# Fitting a helical minibinder to a transposase zinc-binding domain

This site posed a problem of mixed chemistry. Its strands offered small hydrophobic patches among hydroxyls and exposed backbone, while the neighboring helix surrounded a leucine with charged side chains. A binder had to cover the nonpolar parts without burying polar groups unpaired.

The target was a transposase zinc-binding domain-containing protein from Candidatus Aminicenantes bacterium, possibly just one domain of it. All structures and binding effects described here were computed, not measured.

Target sequence: MPKIPTHLLDIYKERRKLIKELHSVGPFIRGSVVELRHSCGKKNCKRCQSGEKHPANYLSLSLSGKTKIIYLSKKDKMRAKRWVSNYRKLLEIAEKLSWLNVQIFTGKKM

Starting binder, 63 residues: SERANDAADRGFDAAQQDLQDAVDRIYADGDGGDRLERIMRAFRRFNRRTDRVYRDYLRALSQ

Here is the predicted structure of the unmutated complex.
């Protein structure tokens, strides 16, 4: 194994830590979980008759340039929120790794 | 970072409020036969806004 320069030892250590975190991110989705409240407009709806809006949850995303909207049950709402939040965690880890790799590439702490 | 995440949260919340407002207008206007297409257009606008939020988030992470 090539020697790691002494002045970069902490950079390489941090990179190993982030690679481990990257593997533990879990499933991720680029998208948004949205809750919309709307009247259904049906005459016989008890909630609409009481003036109460109905919440509905959707996963909204773009796939190959096309908008996709997926209705979410209560069970799937929480999983979708977790998978969307994992995407932001992935982005954060990737940005940190990119900066560490710049320092390794240049041989300079910055 | 906490600042970047706070800004992204505000951007997503604003986009969601605008989507809710658009949907409310569509239902208030009554069904002229094009309600589904109007809903789909509102979601397309929403996705364009949230794509911008993601871009701004990535930019904030690199600062």

The binder laid two helices across the site. L19, Q20, M40, F43, F46 and N47 met the target's strands, while N5, D9, Y57, L58 and L61 faced its helix around target R88 and L91. Each variant was compared with the reference, the best design up to that point, and its swaps were kept only if it became the new reference. Residues are the binder's unless marked as the target's.

## The contacts around target R88

The first variant combined Q16->N, G33->D, Y54->F and Y57->L, and predicted affinity fell sharply, with no reliable pose. Q16 had hydrogen-bonded to the backbone of target E35, Y54 to that of target G31, and Y57 had rested against target R88 and L91. Shortening the amide and removing the hydroxyl and ring may each have cost contact. G33 had no steady partner.

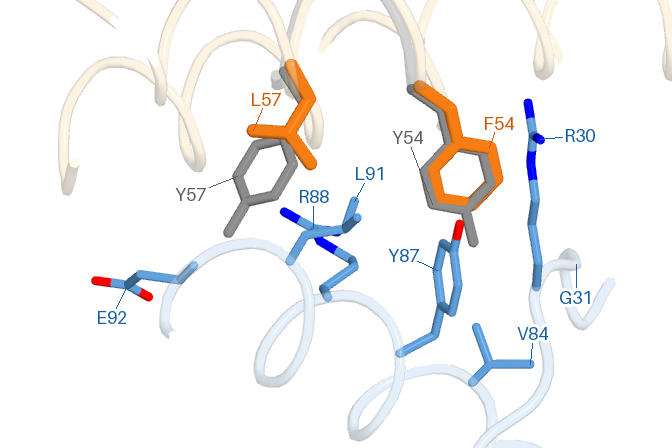
Y54->F and Y57->L near target G31, R88 and L91, with old side chains in gray, new ones in orange and target residues in blue. Throughout, dashed lines are the polar contacts of just the one model drawn; only those that persist from model to model count as bonds in the text.

With S1->Y, N5->Y, D24->Q and R44->D, predicted affinity dropped steeply and the placement became uncertain. S1 and N5 had made hydrogen bonds to target E92 and R88, respectively, and two tyrosines may have been too bulky there. D24 and R44 had only grazed the target.

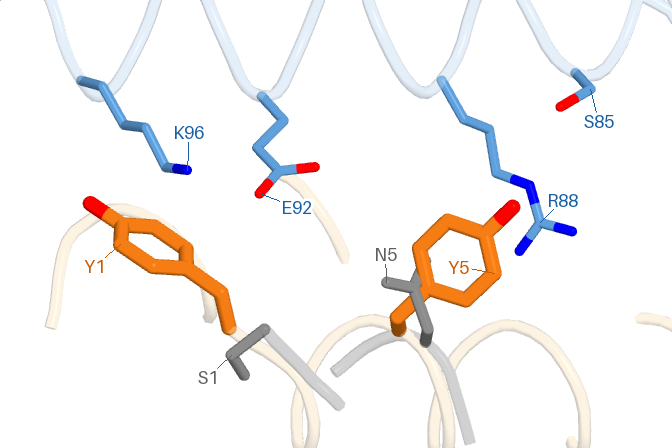
N5->Y and S1->Y beside target R88 and E92.

Pairing N5->H with F12->K also caused a large decrease in predicted affinity and left no dependable pose. N5 had bonded to target R88, and F12 had brushed target S32 and R88. A lysine near that arginine could have been repelled, although the two swaps were not separated.

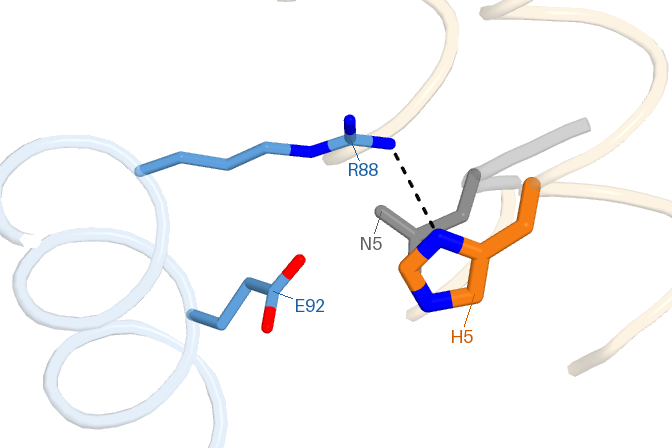
N5->H beside target R88 and E92.

Next came F12->D, T50->I, Y57->Q and L61->P. Predicted affinity fell far, and no clear binding mode emerged. Y57 and L61 had both covered target L91, so a polar amide and a helix-breaking proline plausibly disturbed that patch. F12 and T50 had been marginal contacts near target S32.

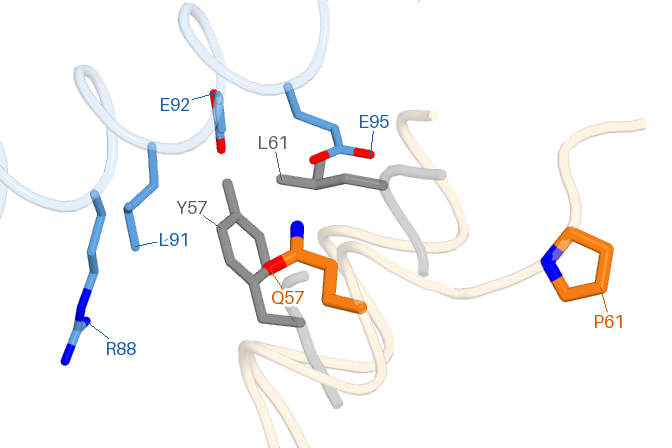
Y57->Q and L61->P facing target R88, L91, E92 and E95.

For Y54->N with Y57->F, predicted affinity decreased greatly. N54 touched target L91 but gave up the tyrosine's contacts with target R30, Y87 and the G31 backbone. F57 kept target R88 and lost L91, while N47 lost its hydrogen bond to target T67. The interface had thinned in several places at once.

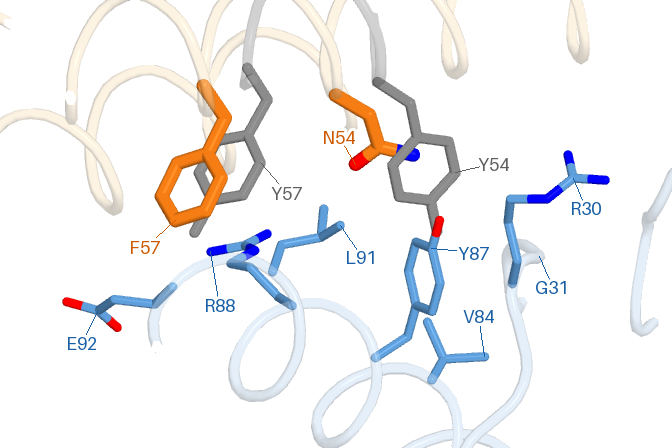
Y54->N and Y57->F among target R30, G31, Y87, R88 and L91.

## The strand face around target S32 and V34

Predicted affinity rose with Q16->K, F46->H, R52->Q and L58->V, and all four swaps entered the reference. F46 had lain over target S32, V34 and S60. H46 kept the V34 contact and hydrogen-bonded to S32, suggesting that a polar ring suited a hydroxyl beside a hydrophobic patch. K16 still touched target V34, but its backbone partner shifted from target E35 to V33. V58 reached target E95 as well as L91, N47 gained packing against target L61, and position 52 stayed clear. No single swap could be credited.

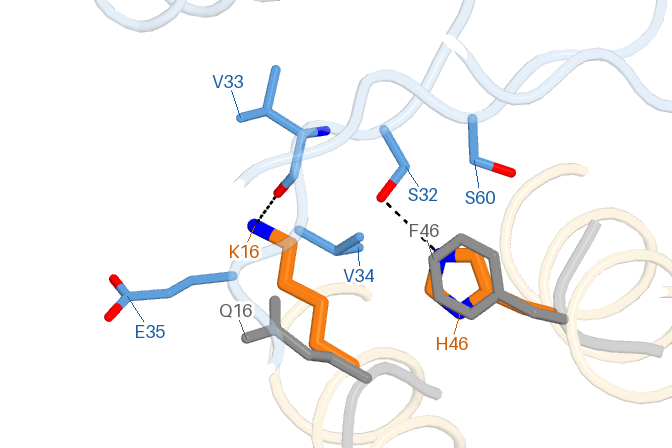
F46->H and Q16->K against target S32, V33, V34 and E35.

The set D9->W, K16->Q, R44->H and H46->S sent predicted affinity sharply down, without a trustworthy pose. Tryptophan could not replace the salt bridge from D9 to target R88, and serine was probably too small to span target S32 and V34 as H46 had. Position 16 merely reverted to its starting residue, and R44 had been peripheral.

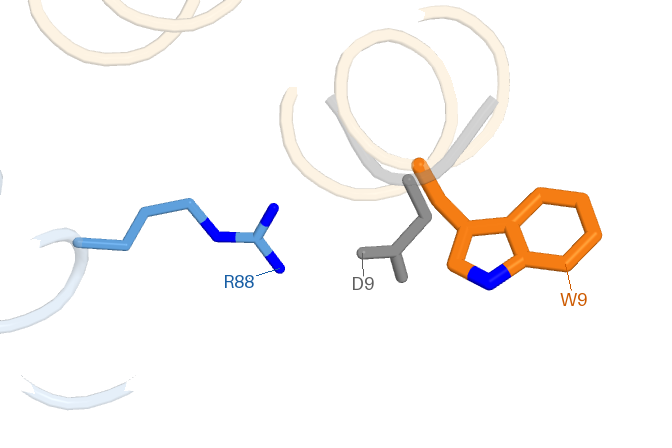
D9->W beside target R88, with the variant laid onto the earlier design's pose.

After H46->F and Y57->L, predicted affinity was much lower and the pose was unresolved. Phenylalanine could not hydrogen-bond to target S32, but the starting design had tolerated it. That pointed some suspicion at the loss of the Y57 ring from target R88 and L91.

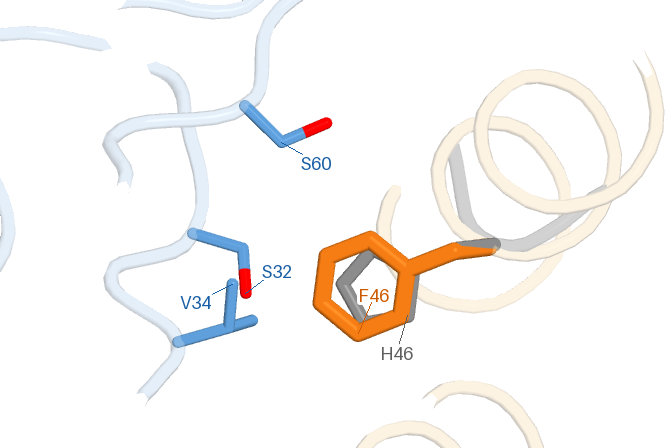
H46->F near target S32, V34 and S60, overlaid on the earlier design's pose.

A variant carrying Q20->N, Y27->I, R44->Y and D51->Q showed a steep fall in predicted affinity and no settled placement. Q20 had lain along target L36 and bonded to the R37 backbone, a reach that asparagine might lack. Neutralizing D51 removed the charge that paired with target R30. Y27 had contacted target H38, whereas R44 had scarcely met target T67.

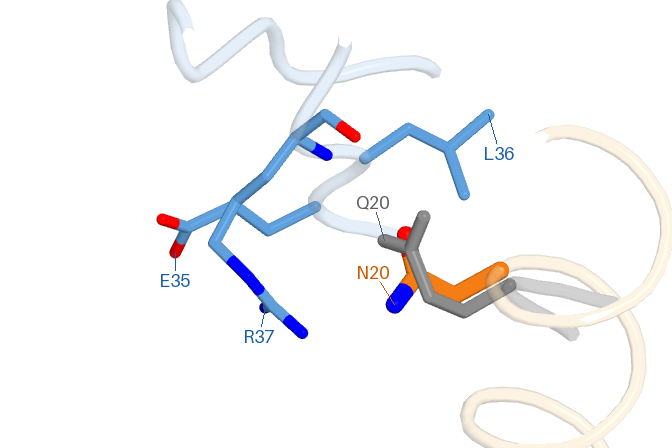
Q20->N near target E35, L36 and R37, shown on the earlier design's pose.

When D9->N, K16->N, F43->L and Y57->M were combined, predicted affinity dropped heavily, again without a credible pose. These seemingly mild swaps removed the charge facing target R88, shortened the reach to the target V33 backbone and took away two rings. F43 had bridged target L36, S60 and I69, which leucine probably covered less well.

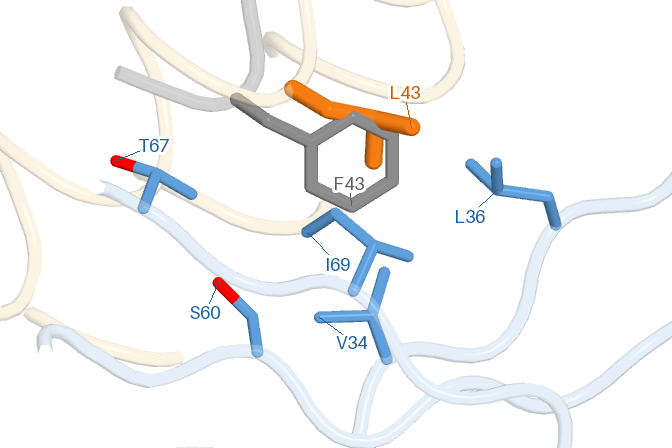
F43->L over target L36, S60 and I69.

## Where the strands meet the target's helix

L19->R together with Y54->W lowered predicted affinity greatly, and the binder could not be placed reliably. L19 had sat against target V34 and L36, an unfavorable setting for a charge. Tryptophan may also have fitted poorly where Y54 lay among target R30, Y87 and L91 and bonded to the G31 backbone.

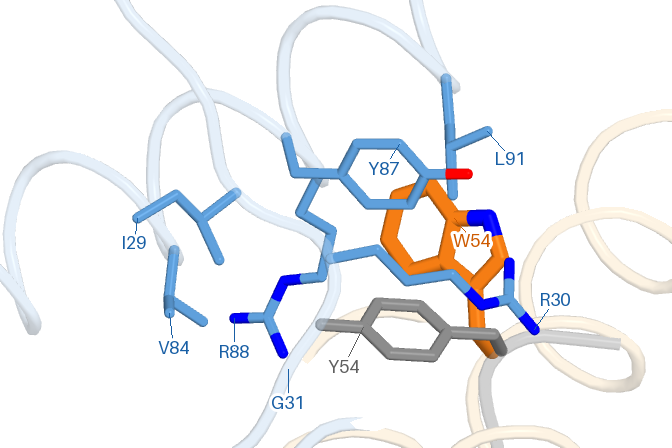
Y54->W among target R30, G31, Y87 and L91, superposed on the earlier design's pose.

A large fall in predicted affinity followed A8->D, L19->F, R44->P and Y57->Q, with no convincing pose. A8 and Y57 had both touched target R88, and L19 had fitted against target V34 and L36. A proline within the second helix offered a further explanation, since even a peripheral position must support the fold.

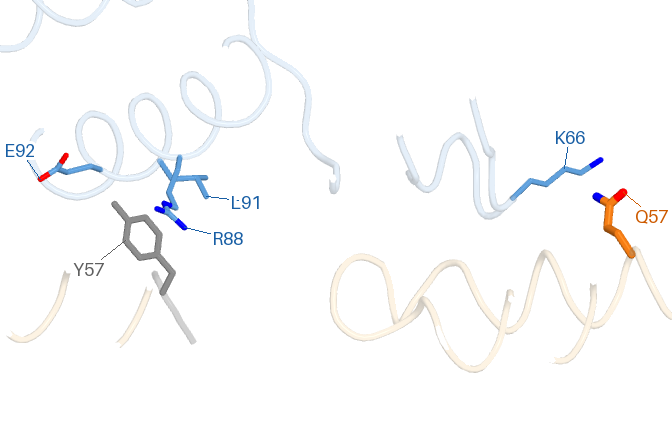
Y57->Q near target R88, L91 and E92, placed on the earlier design's pose.

With N5->H and Y54->N, predicted affinity increased, and this variant became the reference. H5 kept a hydrogen bond to target R88 and added packing against it, as a ring can along an arginine. F12 settled against target S32. N54 retained only target L91 from the tyrosine's contacts, and N47 lost its bond to target T67, so the contacts did not fully explain the gain. Both swaps had appeared in variants that lost predicted affinity, so their effects seemed to depend on the accompanying residues.

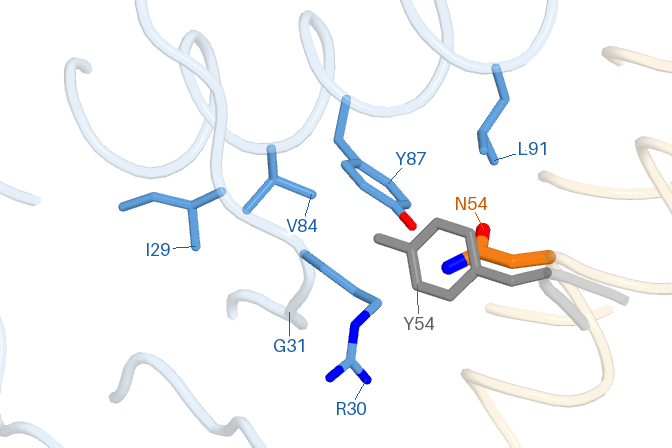
Y54->N among target R30, G31, Y87 and L91.

The swaps Q20->N, H46->R, Y57->N and L61->N decreased predicted affinity markedly and gave no secure pose. They disturbed both halves of the site: Q20 had bonded to the target R37 backbone and H46 to target S32, while Y57 and L61 had covered the target's helix from R88 to E95. Small amides probably replaced that covering poorly.

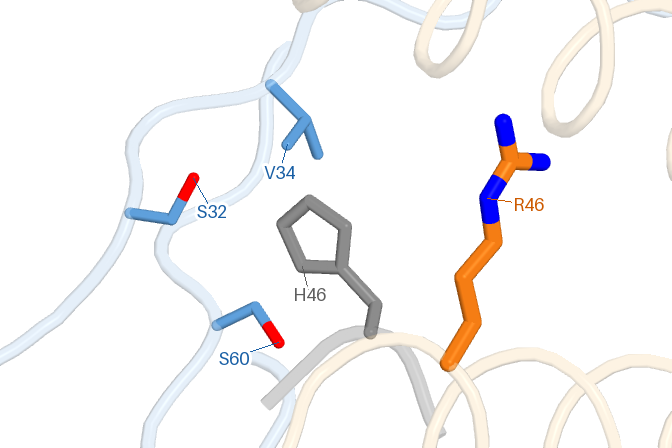
H46->R near target S32, V34 and S60, mapped onto the earlier design's pose.

For F12->D, V23->Y, N54->R and Y57->V, predicted affinity fell a long way. There were new contacts: Y23 hydrogen-bonded to target H38, R54 reached target Y87 and the G31 backbone, and H5 met target E92. However, D12 left target S32, V57 made no steady contact, K16 slipped off target V34 and V58 off target L91. The lost packing apparently outweighed the additions.

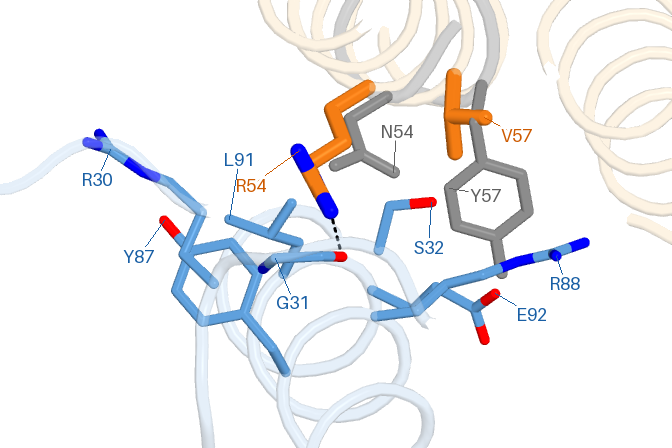
N54->R and Y57->V near target G31, Y87, R88 and L91.

## The helical face at target R88 and E92

E2->Q, L36->K, Y57->F and A60->G raised predicted affinity, and all four were carried into the reference. Only position 57 contacted the target, where the ring stayed against target R88 and exchanged L91 for E92. The tyrosine hydroxyl thus seemed dispensable here, though the other swaps could have acted indirectly. N54 and F57 had fared badly together in the starting background, another sign that context mattered.

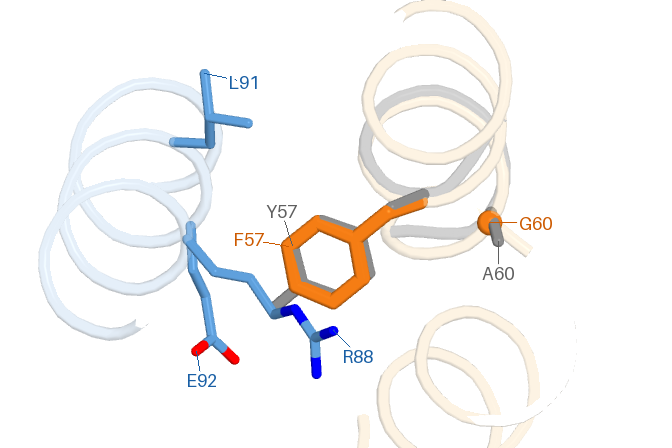
Y57->F and A60->G near target R88, L91 and E92.

Predicted affinity fell steeply with S1->A, H5->R, K16->L and D24->N. R5 formed a salt bridge with target E92, where H5 had made a hydrogen bond, but lost the histidine's packing against target R88 and E92. A1 gave up the serine's bond to target E92, and L16 traded the bond to the target V33 backbone for contact with V34. Position 24 stayed marginal. The new salt bridge evidently did not compensate.

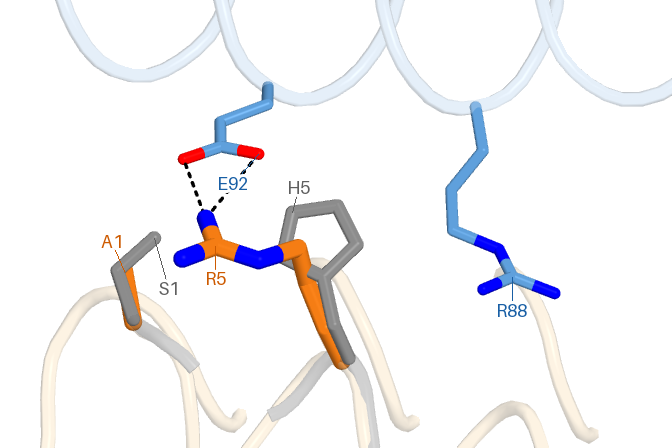
H5->R and S1->A beside target R88 and E92.

H46->D with F57->W produced a large decrease in predicted affinity and no well-defined pose. Aspartate put a charge where H46 had bonded to target S32 and covered V34, and tryptophan may have been too large for the place F57 held against target R88 and E92. Either could have been responsible.

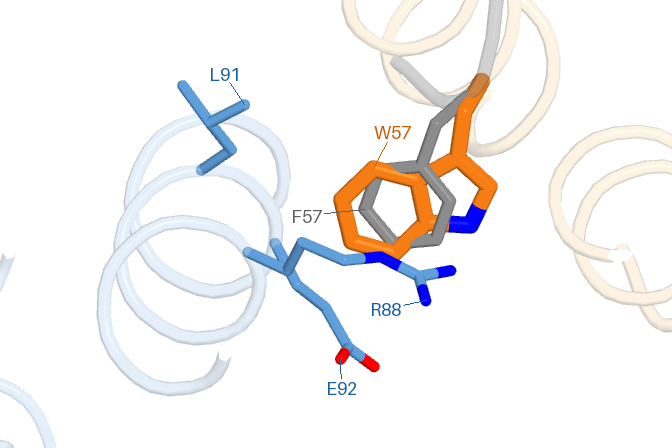
F57->W against target R88, L91 and E92.

## The whole interface

The best design was the reference formed by E2->Q, L36->K, Y57->F and A60->G. It also carried N5->H, Q16->K, F46->H, R52->Q, Y54->N and L58->V. Its predicted affinity was far above the starting design's, and its interface was modelled with confidence.

Final binder: SQRAHDAADRGFDAAKQDLQDAVDRIYADGDGGDRKERIMRAFRRHNRRTDQVNRDFVRGLSQ

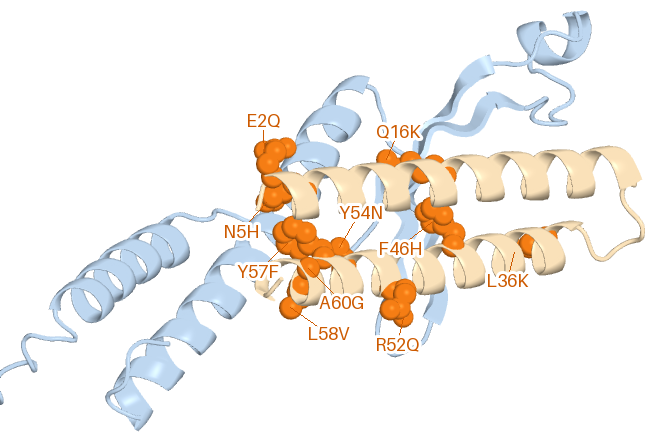
The final complex, with the target in pale blue, the binder in pale orange and side chains that differ from the start as orange spheres.

Because swaps always came in groups, these preferences remained inferences. On the strands, the predictions favored hydrophobic L19, M40 and F43 over target V34, L36 and I69, with F12 against target S32. Around them belonged polar side chains of suitable reach: K16 and Q20 for the target's backbone, H46 for target S32, and N47 for target S60 and the L61 backbone. Acidic D9 and D51 paired with target R88 and R30.

On the target's helix, the predictions favored a six-membered ring at 57 and histidine at 5 against target R88 and E92, with S1 bonding to E92. V58 and L61 supplied aliphatic cover from target L91 to E95, and the small N54 sufficed beside L91 in this background.

The predictions disfavored variants that put a nonaromatic residue or tryptophan at 57, placed a charge at 12, 19 or 46, shortened Q20, neutralized D9 or D51, or introduced proline into the second helix.